# Mutating a nanobody against a HEPN domain protein

The starting design is a 115-residue nanobody that sits on a mostly helical surface of a HEPN domain-containing protein from Bacteroidota. All structures and binding effects here are computed predictions, not experimental measurements.

Target sequence: MKERAYAFFNEAIKKVNEANEELCRPEEDVVTYSVCKNAQFAIENYLKGFLLNNGKDPSNFNTIDSLYKECKAINAKFKDIDLSDFSCKSHQIDSRYCNEVTKVSNCFDIADNLDTFFRREKIIS

Starting nanobody: QLQLVESGGGLVQAGGSMRLSCAASRNVPVYTLGWHRQAPGKQRELVAKIYDDTPDYADSVKGRFTISRDNTKNTVYLQMNSLKVEDTAVYYCAAIGERFGRGYWGQGTQVTVSS

A model of the two together, with the target as the first chain:
Amino acid sequence: MKERAYAFFNEAIKKVNEANEELCRPEEDVVTYSVCKNAQFAIENYLKGFLLNNGKDPSNFNTIDSLYKECKAINAKFKDIDLSDFSCKSHQIDSRYCNEVTKVSNCFDIADNLDTFFRREKIIS
Amino acid sequence: QLQLVESGGGLVQAGGSMRLSCAASRNVPVYTLGWHRQAPGKQRELVAKIYDDTPDYADSVKGRFTISRDNTKNTVYLQMNSLKVEDTAVYYCAAIGERFGRGYWGQGTQVTVSS
């Protein structure tokens, strides 16, 4: 159980690092879809890891919105992670709206906020 | 969208004091709140940050500057004492993630310390 949750956390950390590395390139070289996709996968994996770490099967939740609602039900502090404006979803809208560095930076900031929150709350180290 | 608005900057004589304020448009308890500054021709540098009630300071301002927050007003403060000419810079409020220095930034407020 703990080892499986850490697999989700480790994948999330890998993806947020990859998104950051892409954003650090010269703006004309940034593959914005890659930033968007990696940030979204990071967010999904952070939330899935949290659910599993709290005894919930993450396979029952197939959207970021459903994952977030369940995480918030377990720990009310999740209300402080603002996903209300999250528009970067790799499966439908994100590829069409993830074509500008400024837009994909917001996706990355949400993933970074989750990483920060999890470290502050000692969920990950 | 979270907005940060700085105030309190201006002109002050060396040895003087100044208090900067940063109002956030909503409560941001999970963010590390901080002040950064950018002097002309230099890179932006961290001045002070605070998470929960634990502050951290750049060596160049330690003992002279104090960061604090008031969660009831969604405001973070920077009290600057014993100001030096080298403290002259644009001061930016930030609410940023721990690892990458990204997040939300204010527009900045100019602090000018005259000799």
């Amino acid at each position: 159980m703990k080892e499986r949750a850490y697999a989700f956390f480790n994948e999330a950390i890998k993806k947020v690092n990859e998104a950051n590395e892409e954003l650090c390139r010269p703006e004309e070289d940034v593959v914005t879809y890659s930033v968007c996709k990696n940030a979204q996968f990071a967010i999904e994996n952070y939330l899935k890891g949290f659910l599993l770490n709290n005894g919930k099967d993450p396979s029952n939740f197939n959207t970021i919105d459903s994952l977030y609602k369940e995480c918030k039900a377990i720990n009310a502090k999740f209300k402080d992670i603002d996903l209300s404006d999250f528009s970067c979803k790799s499966h439908q809208i994100d590829s069409r709206y993830c074509n500008e560095v400024t837009k994909v930076s917001n996706c990355f900031d949400i993933a970074d906020n989750l990483d920060t929150f999890f470290r502050r709350e000692k969920i990950i180290s | 969208q979270l907005q940060l608005v700085e105030s309190g900057g201006g002109l002050v004589q060396a040895g003087g004091s100044m208090r900067l304020s940063c109002a956030a448009s909503r409560n941001v308890p999970v963010y590390t709140l901080g002040w950064h500054r950018q002097a002309p021709g230099k890179q932006r540098e961290l001045v002070a940050k605070i998470y929960d009630d634990t502050p951290d300071y750049a060596d160049s301002v330690k003992g002279r500057f104090t960061i604090s927050r008031d969660n009831t007003k969604n405001t973070v403060y920077l009290q600057m004492n014993s100001l030096k000419v080298e403290d002259t810079a644009v001061y930016y409020c930030a609410a940023i993630g721990e690892r990458f220095g990204r997040g939300y930034w204010g527009q900045g407020t100019q602090v000018t310390v005259s000799s």

Numbering is sequential along each chain and follows no antibody scheme. In the nanobody's first binding loop, CDR1, Arg26 forms a salt bridge with target Asp82, while Pro29 and Val30 cover target Asp80, Ile81 and Phe117. The loop's Tyr31 and Thr32 hydrogen-bond to target Asn113 and Arg120, respectively. Tyr51 of CDR2 also rests on Arg120.

In CDR3, Glu98 lies against target Thr116 and Arg119, and Arg99 pairs with target Asp115. The loop's Phe100 contacts target Val16, Asn20, Phe108 and Asp112, and Arg102 also touches Phe108.

## Trial 1: Arg102→Gln

What does Arg102→Gln do in CDR3?

It is predicted to be deleterious, so the starting design remains the running best. Arginine lies against target Phe108, whereas glutamine cannot be placed reliably. A long, positive side chain may suit this aromatic ring and its acidic neighbours better than a shorter, neutral one.

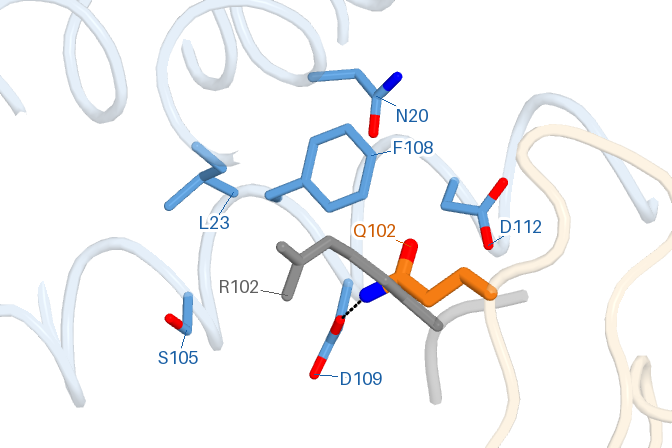
Arg102→Gln near target Phe108 and Asp109, with the old side chain in gray, the new one in orange and target residues in blue. In every panel, a dashed line is a polar contact in that particular model; only those that persist from model to model count as bonds in the text.

## Trial 2: Gly97→Lys

What happens when Gly97→Lys adds a side chain to CDR3?

The mutation is predicted to be beneficial and joins the running best. Glycine only grazes target Asp112 and Thr116. Lysine lies along Asp112, forms a salt bridge with it and hydrogen-bonds to target Asn113. These bonds probably outweigh the packing that binder Tyr31 loses against Asn113.

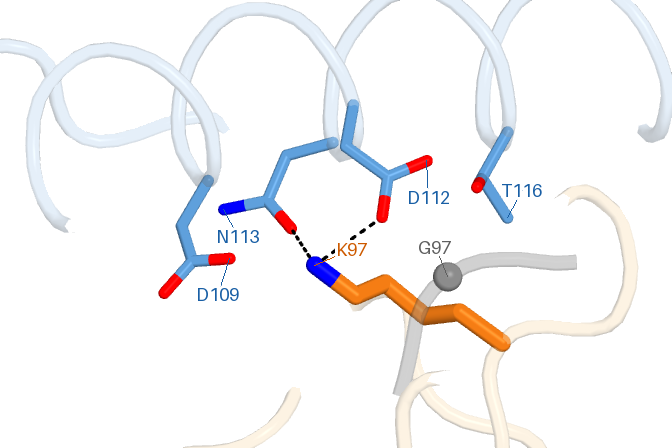
Gly97→Lys with target Asp109, Asp112, Asn113 and Thr116.

## Trial 3: Thr32→Glu

How does Thr32→Glu fare in CDR1?

It is predicted to be deleterious, and threonine stays. Threonine hydrogen-bonds to target Arg120. Glutamate could in principle pair with that arginine, but its modelled position is uncertain. It may be too long for the space that the short hydroxyl side chain occupies.

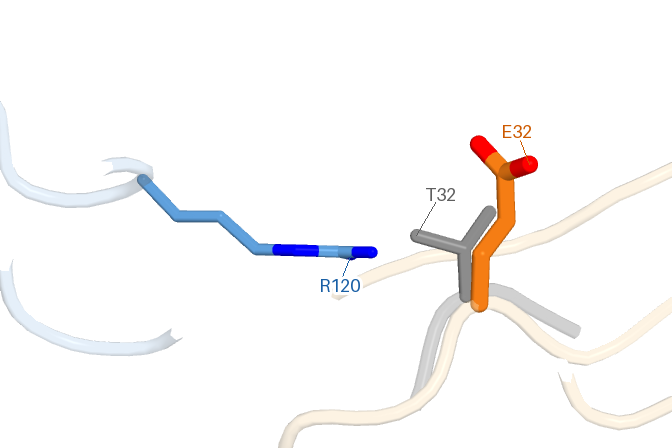
Thr32→Glu beside target Arg120.

## Trial 4: Pro29→Asp

What follows from Pro29→Asp, in the same loop?

This mutation is predicted to be deleterious and is dropped. Both residues touch target Asp80, but aspartate brings a negative charge close to another, which probably causes repulsion. Farther away, binder Phe100 loses its contact with target Asn17.

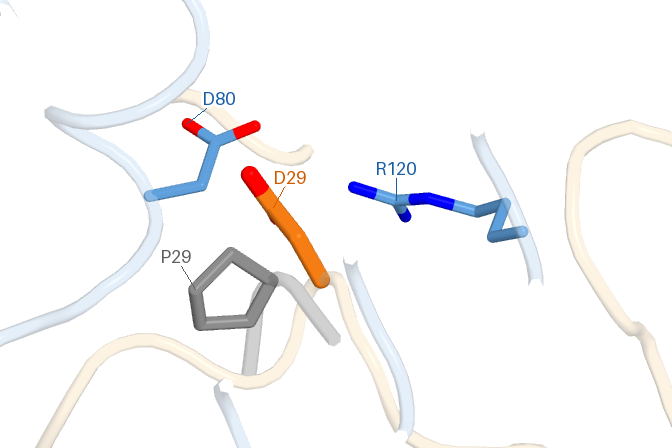
Pro29→Asp with target Asp80 and Arg120.

## Trial 5: Phe100→Trp/Arg102→Ser

How does CDR3 respond to Phe100→Trp/Arg102→Ser?

The pair is predicted to be strongly deleterious. In the running best, Phe100 nestles among target Val16, Asn17, Asn20, Phe108 and Asp112. Binder Arg102, still against Phe108, now also hydrogen-bonds to target Ser105 and forms a salt bridge with Asp109. Neither replacement has a dependable position. Tryptophan may be too bulky and serine too short, but their effects cannot be separated.

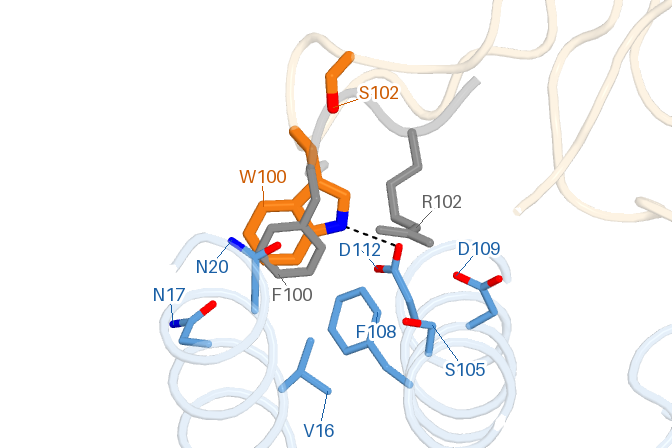
Phe100→Trp/Arg102→Ser with target Val16, Asn20, Phe108 and Asp109.

## Trial 6: Pro29→Gly/Val30→Arg

What comes of changing two CDR1 neighbours with Pro29→Gly/Val30→Arg?

Together they are predicted to be strongly deleterious. Proline rests on target Asp80 and valine on target Asn113 and Phe117, and it is unclear where their replacements sit. Glycine may loosen the loop, arginine may fit poorly where a compact, nonpolar group lay, or both.

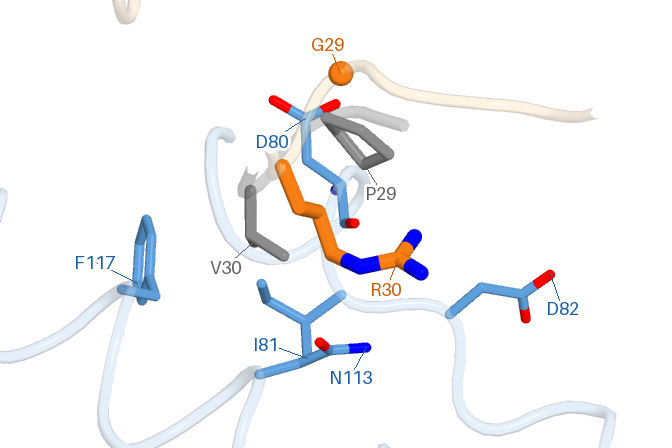
Pro29→Gly/Val30→Arg laid onto the earlier design's pose, with target Asp80, Asn113 and Phe117.

## Trial 7: Tyr51→Phe/Asp53→Glu

What is the effect of Tyr51→Phe/Asp53→Glu in CDR2?

The pair is predicted to be beneficial, and both mutations are carried forward. Phenylalanine keeps tyrosine's contact with target Arg120, suggesting that the ring is enough without the hydroxyl. Neither acid at position 53 holds a lasting contact with the target, but binder Asp52 now settles against Arg120. A small adjustment of the loop may explain the gain, though neither mutation can be credited alone.

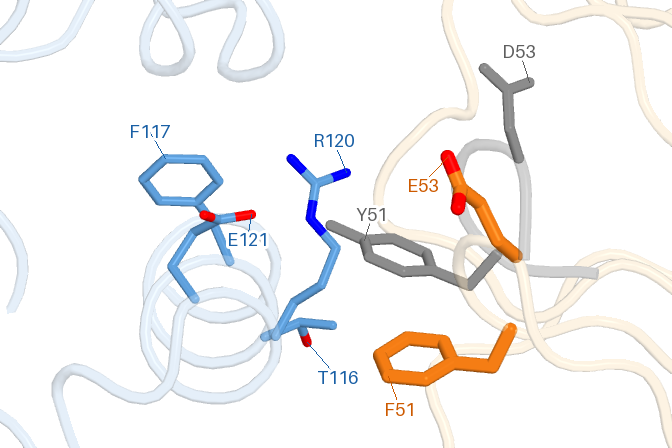
Tyr51→Phe/Asp53→Glu with target Phe117, Arg120 and Glu121.

## Trial 8: Lys97→His/Phe100→Trp

Where does Lys97→His/Phe100→Trp take the design?

This CDR3 combination is predicted to be strongly deleterious. Lysine bonds to target Asp112, Asn113 and the backbone of Asp109, while phenylalanine covers the patch around target Val16 and Phe108. Neither new ring can be located with confidence. Histidine, shorter and mostly uncharged, probably cannot reproduce lysine's bonds. Tryptophan again comes with another mutation, so its share is unknown.

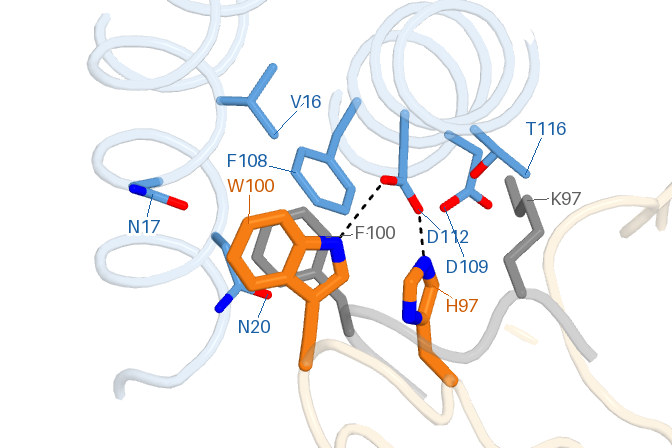
Lys97→His/Phe100→Trp with target Val16, Phe108, Asp109 and Asp112.

## Trial 9: Arg99→Glu

What if Arg99→Glu reverses a charge in CDR3?

The reversal is predicted to be strongly deleterious. Arginine hydrogen-bonds to target Asn17 and pairs with Asp115, while lying against the like-charged target Arg119. Glutamate might seem a natural partner for Arg119, yet it finds no clear position. Giving up both bonds and facing Asp115 with another acid probably costs too much.

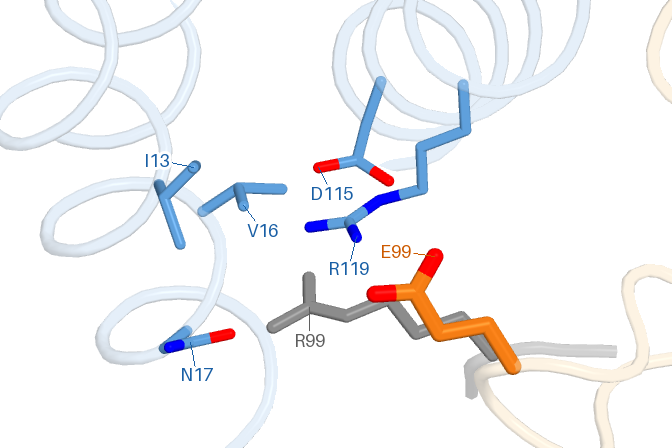
Arg99→Glu laid onto the earlier design's pose, with target Asn17, Asp115 and Arg119.

## Trial 10: Val30→Tyr

How does CDR1 take an aromatic ring through Val30→Tyr?

The mutation is predicted to be strongly deleterious. Valine sits against target Asn113 and Phe117, while tyrosine's placement is unresolved. Limited room would explain this, and would also fit the earlier pair that put arginine here.

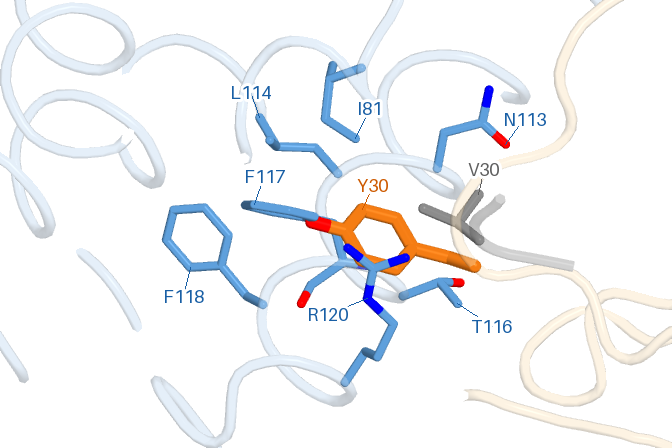
Val30→Tyr laid onto the earlier design's pose, with target Ile81, Asn113 and Phe117.

## Trial 11: Lys97→Asn

What does the single CDR3 mutation Lys97→Asn do?

It is predicted to be strongly deleterious, so lysine stays. Asparagine has no well-defined position and lacks the charge for a salt bridge with target Asp112. Taken with the glycine and histidine variants, this suggests that the site calls for both reach and positive charge.

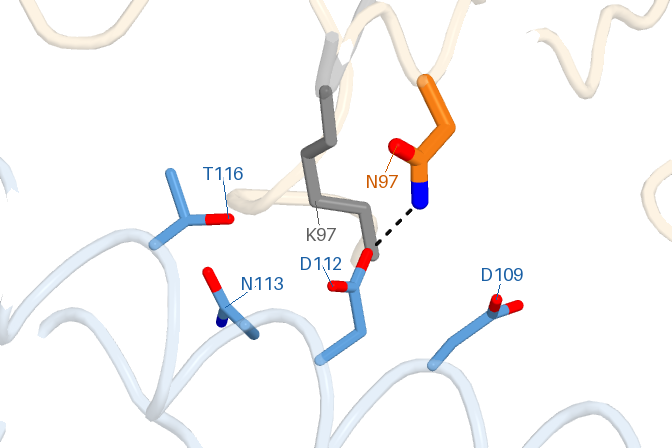
Lys97→Asn with target Asp109, Asp112 and Asn113.

## Trial 12: Asp52→Asn

What happens when Asp52→Asn removes a charge from CDR2?

The change is predicted to be deleterious. Asparagine touches target Arg120 as aspartate does, but presumably attracts it less. Elsewhere, binder Arg26 loses a salt bridge to target Asp85, binder Phe100 its contact with target Asn17, and binder Tyr104 a hydrogen bond to target Asp109. The cost may therefore be spread across the interface.

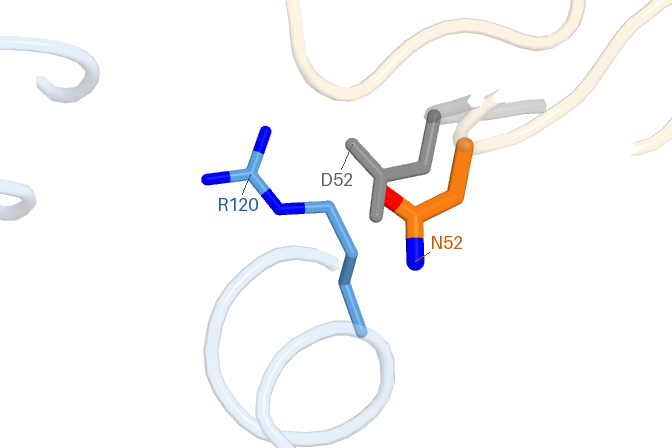
Asp52→Asn beside target Arg120.

## Trial 13: Arg102→His

How does Arg102→His, in CDR3, compare with the running best?

Histidine is predicted to be strongly deleterious here. Arginine engages target Ser105, Phe108 and Asp109 at once, whereas histidine's contacts cannot be established. Like glutamine and serine, it lacks arginine's length and steady charge, which may be what spans these partners.

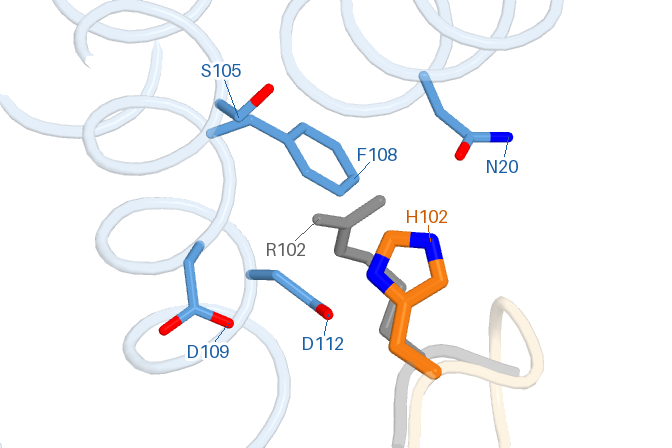
Arg102→His with target Ser105, Phe108 and Asp109.

## Trial 14: Tyr31→Thr

What results from a smaller CDR1 side chain, with Tyr31→Thr?

The mutation is predicted to be strongly deleterious. Both residues merely brush target Asn113, so local contacts do not explain it. Elsewhere, binder Arg99 gains packing against target Asp115, but binder Pro29 loses a backbone hydrogen bond to target Arg120. Binder Lys97 also loses its packing against target Asn113, and binder Arg102 its salt bridge to target Asp109. The tyrosine may help hold the loops in shape.

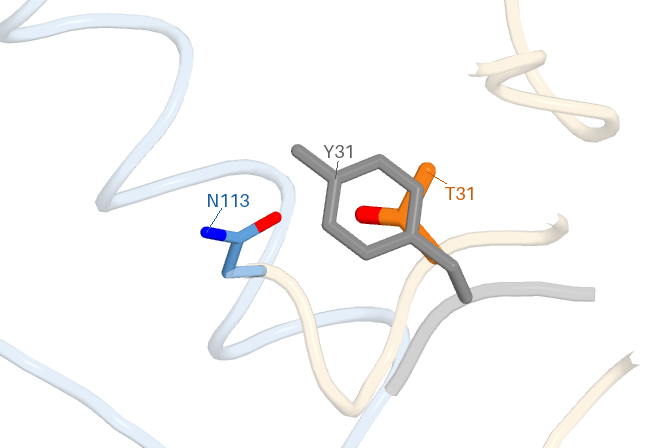
Tyr31→Thr beside target Asn113.

## Trial 15: Pro29→Ala

What does Pro29→Ala do to CDR1?

It is predicted to be strongly beneficial and enters the running best. Alanine keeps the contact with target Asp80, though the backbone hydrogen bond to target Arg120 disappears. Binder Asn27 now touches target Asp82, and binder Asp52 gains a salt bridge with Arg120. Removing proline's ring may let the nanobody settle differently, without aspartate's charge or glycine's looseness.

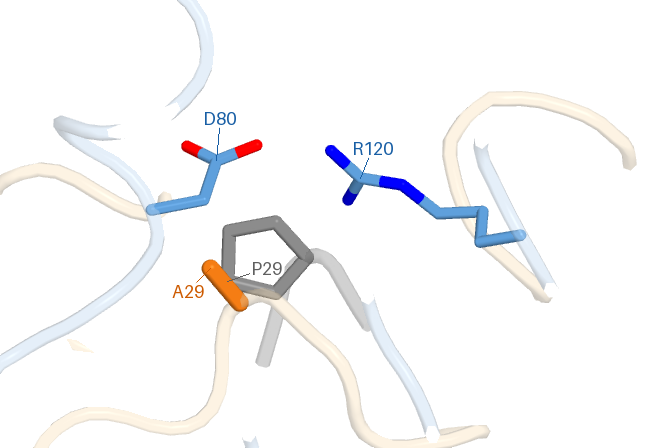
Pro29→Ala with target Asp80 and Arg120.

## Trial 16: Asp52→Gln

How does Asp52→Gln fare in CDR2?

It is predicted to be strongly deleterious. Glutamine still lies against target Arg120, but the salt bridge is gone, and binder Asn27 loses contact with target Asp82. As with asparagine, touching the arginine without an opposite charge seems insufficient.

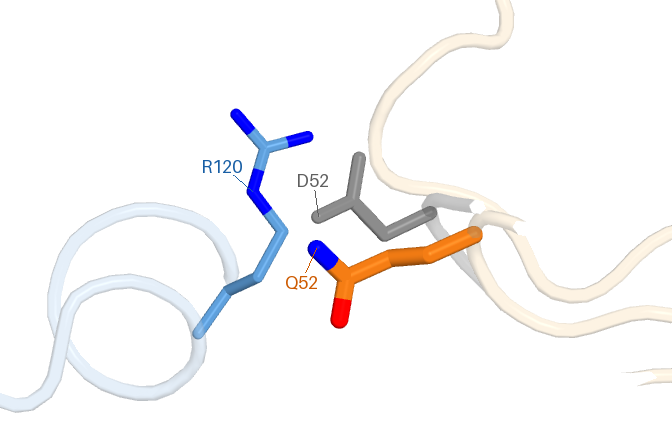
Asp52→Gln beside target Arg120.

## Trial 17: Arg99→Glu

What does Arg99→Glu do now that the binder carries Ala29?

Once more it is predicted to be strongly deleterious. Arginine still bonds to target Asn17 and Asp115, and glutamate again cannot be placed reliably. The CDR1 mutation apparently leaves this CDR3 preference intact.

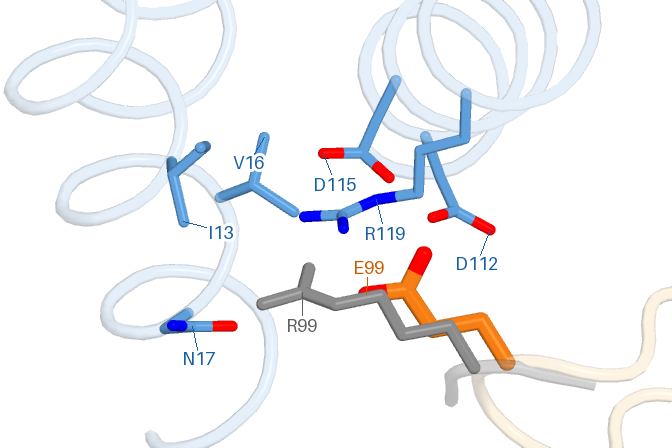
Arg99→Glu with target Asn17, Asp112, Asp115 and Arg119.

## Trial 18: Arg99→Ile

What about a nonpolar residue at the same site, with Arg99→Ile?

This too is predicted to be strongly deleterious, and isoleucine's position is uncertain. It avoids any charge repulsion with target Arg119 or Asp115, but its side chain cannot bond to Asp115 or Asn17. Losing those bonds is a plausible cause shared with glutamate.

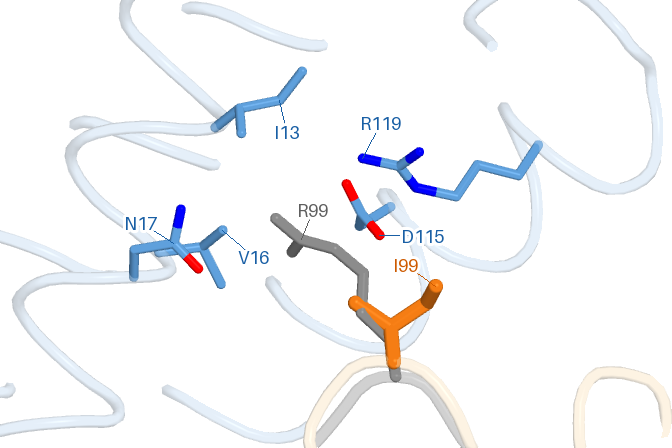
Arg99→Ile with target Val16, Asn17, Asp115 and Arg119.

## Trial 19: Asp52→Arg

What follows when Asp52→Arg reverses a charge in CDR2?

The mutation is predicted to be strongly deleterious, and aspartate stays. Its salt bridge with target Arg120 gives way to an arginine with no clear position. Repulsion between the positive charges is a likely reason, consistent with the preference for aspartate over both amides.

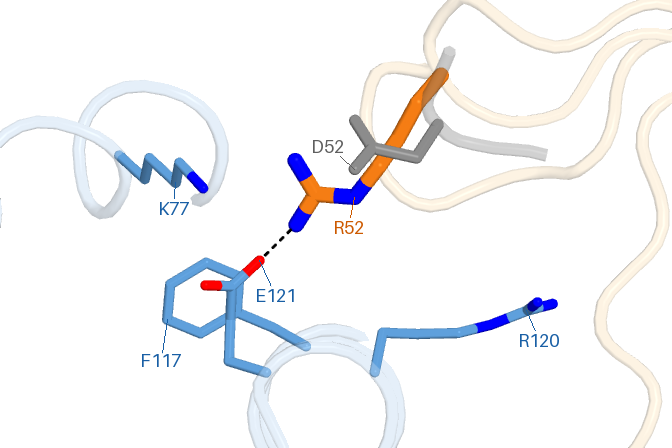
Asp52→Arg with target Phe117, Arg120 and Glu121.

## The overall best: Pro29→Ala/Tyr51→Phe/Asp53→Glu/Gly97→Lys

Which design comes out ahead?

The design from trial 15 does. Together, its mutations are predicted to be strongly beneficial relative to the start, and its interface is modelled with confidence.

Final nanobody: QLQLVESGGGLVQAGGSMRLSCAASRNVAVYTLGWHRQAPGKQRELVAKIFDETPDYADSVKGRFTISRDNTKNTVYLQMNSLKVEDTAVYYCAAIKERFGRGYWGQGTQVTVSS

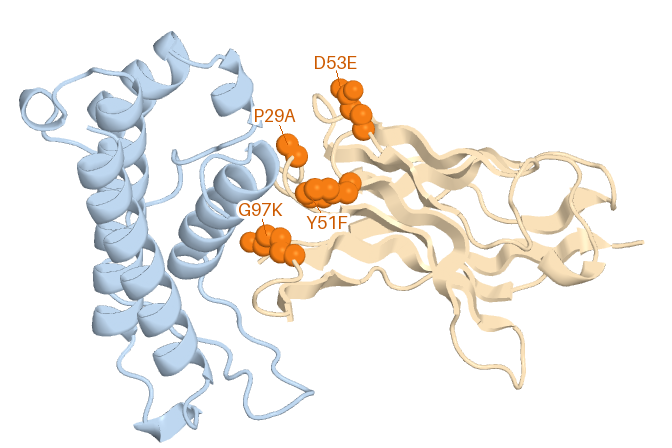
The whole final complex, with the target in pale blue, the binder in pale orange and side chains that differ from the start as orange spheres.

## What does this target want from a binder?

The predictions favor long, positive CDR3 side chains facing the target's acidic helix: binder Lys97 with target Asp112, Arg99 with Asp115, and Arg102 with Asp109. Among them, binder Phe100 covers the patch around target Val16 and Phe108, while binder Tyr104 adds a hydrogen bond to Asp109. At target Arg120 the charge preference reverses, favoring binder Asp52 beside an aromatic ring at position 51.

In CDR1, they favor small, neutral alanine at 29, compact valine at 30 and threonine at 32, along with Tyr31 despite its scant contact. Binder Arg26 and Asn27 reach target Asp85 and Asp82, though no trial varies them.

They argue against removing or reversing the charges at binder positions 52, 97, 99 and 102, placing acids at 29 or 32, and adding bulk at 30. Tryptophan at 100 is suspect, but appears only alongside other mutations.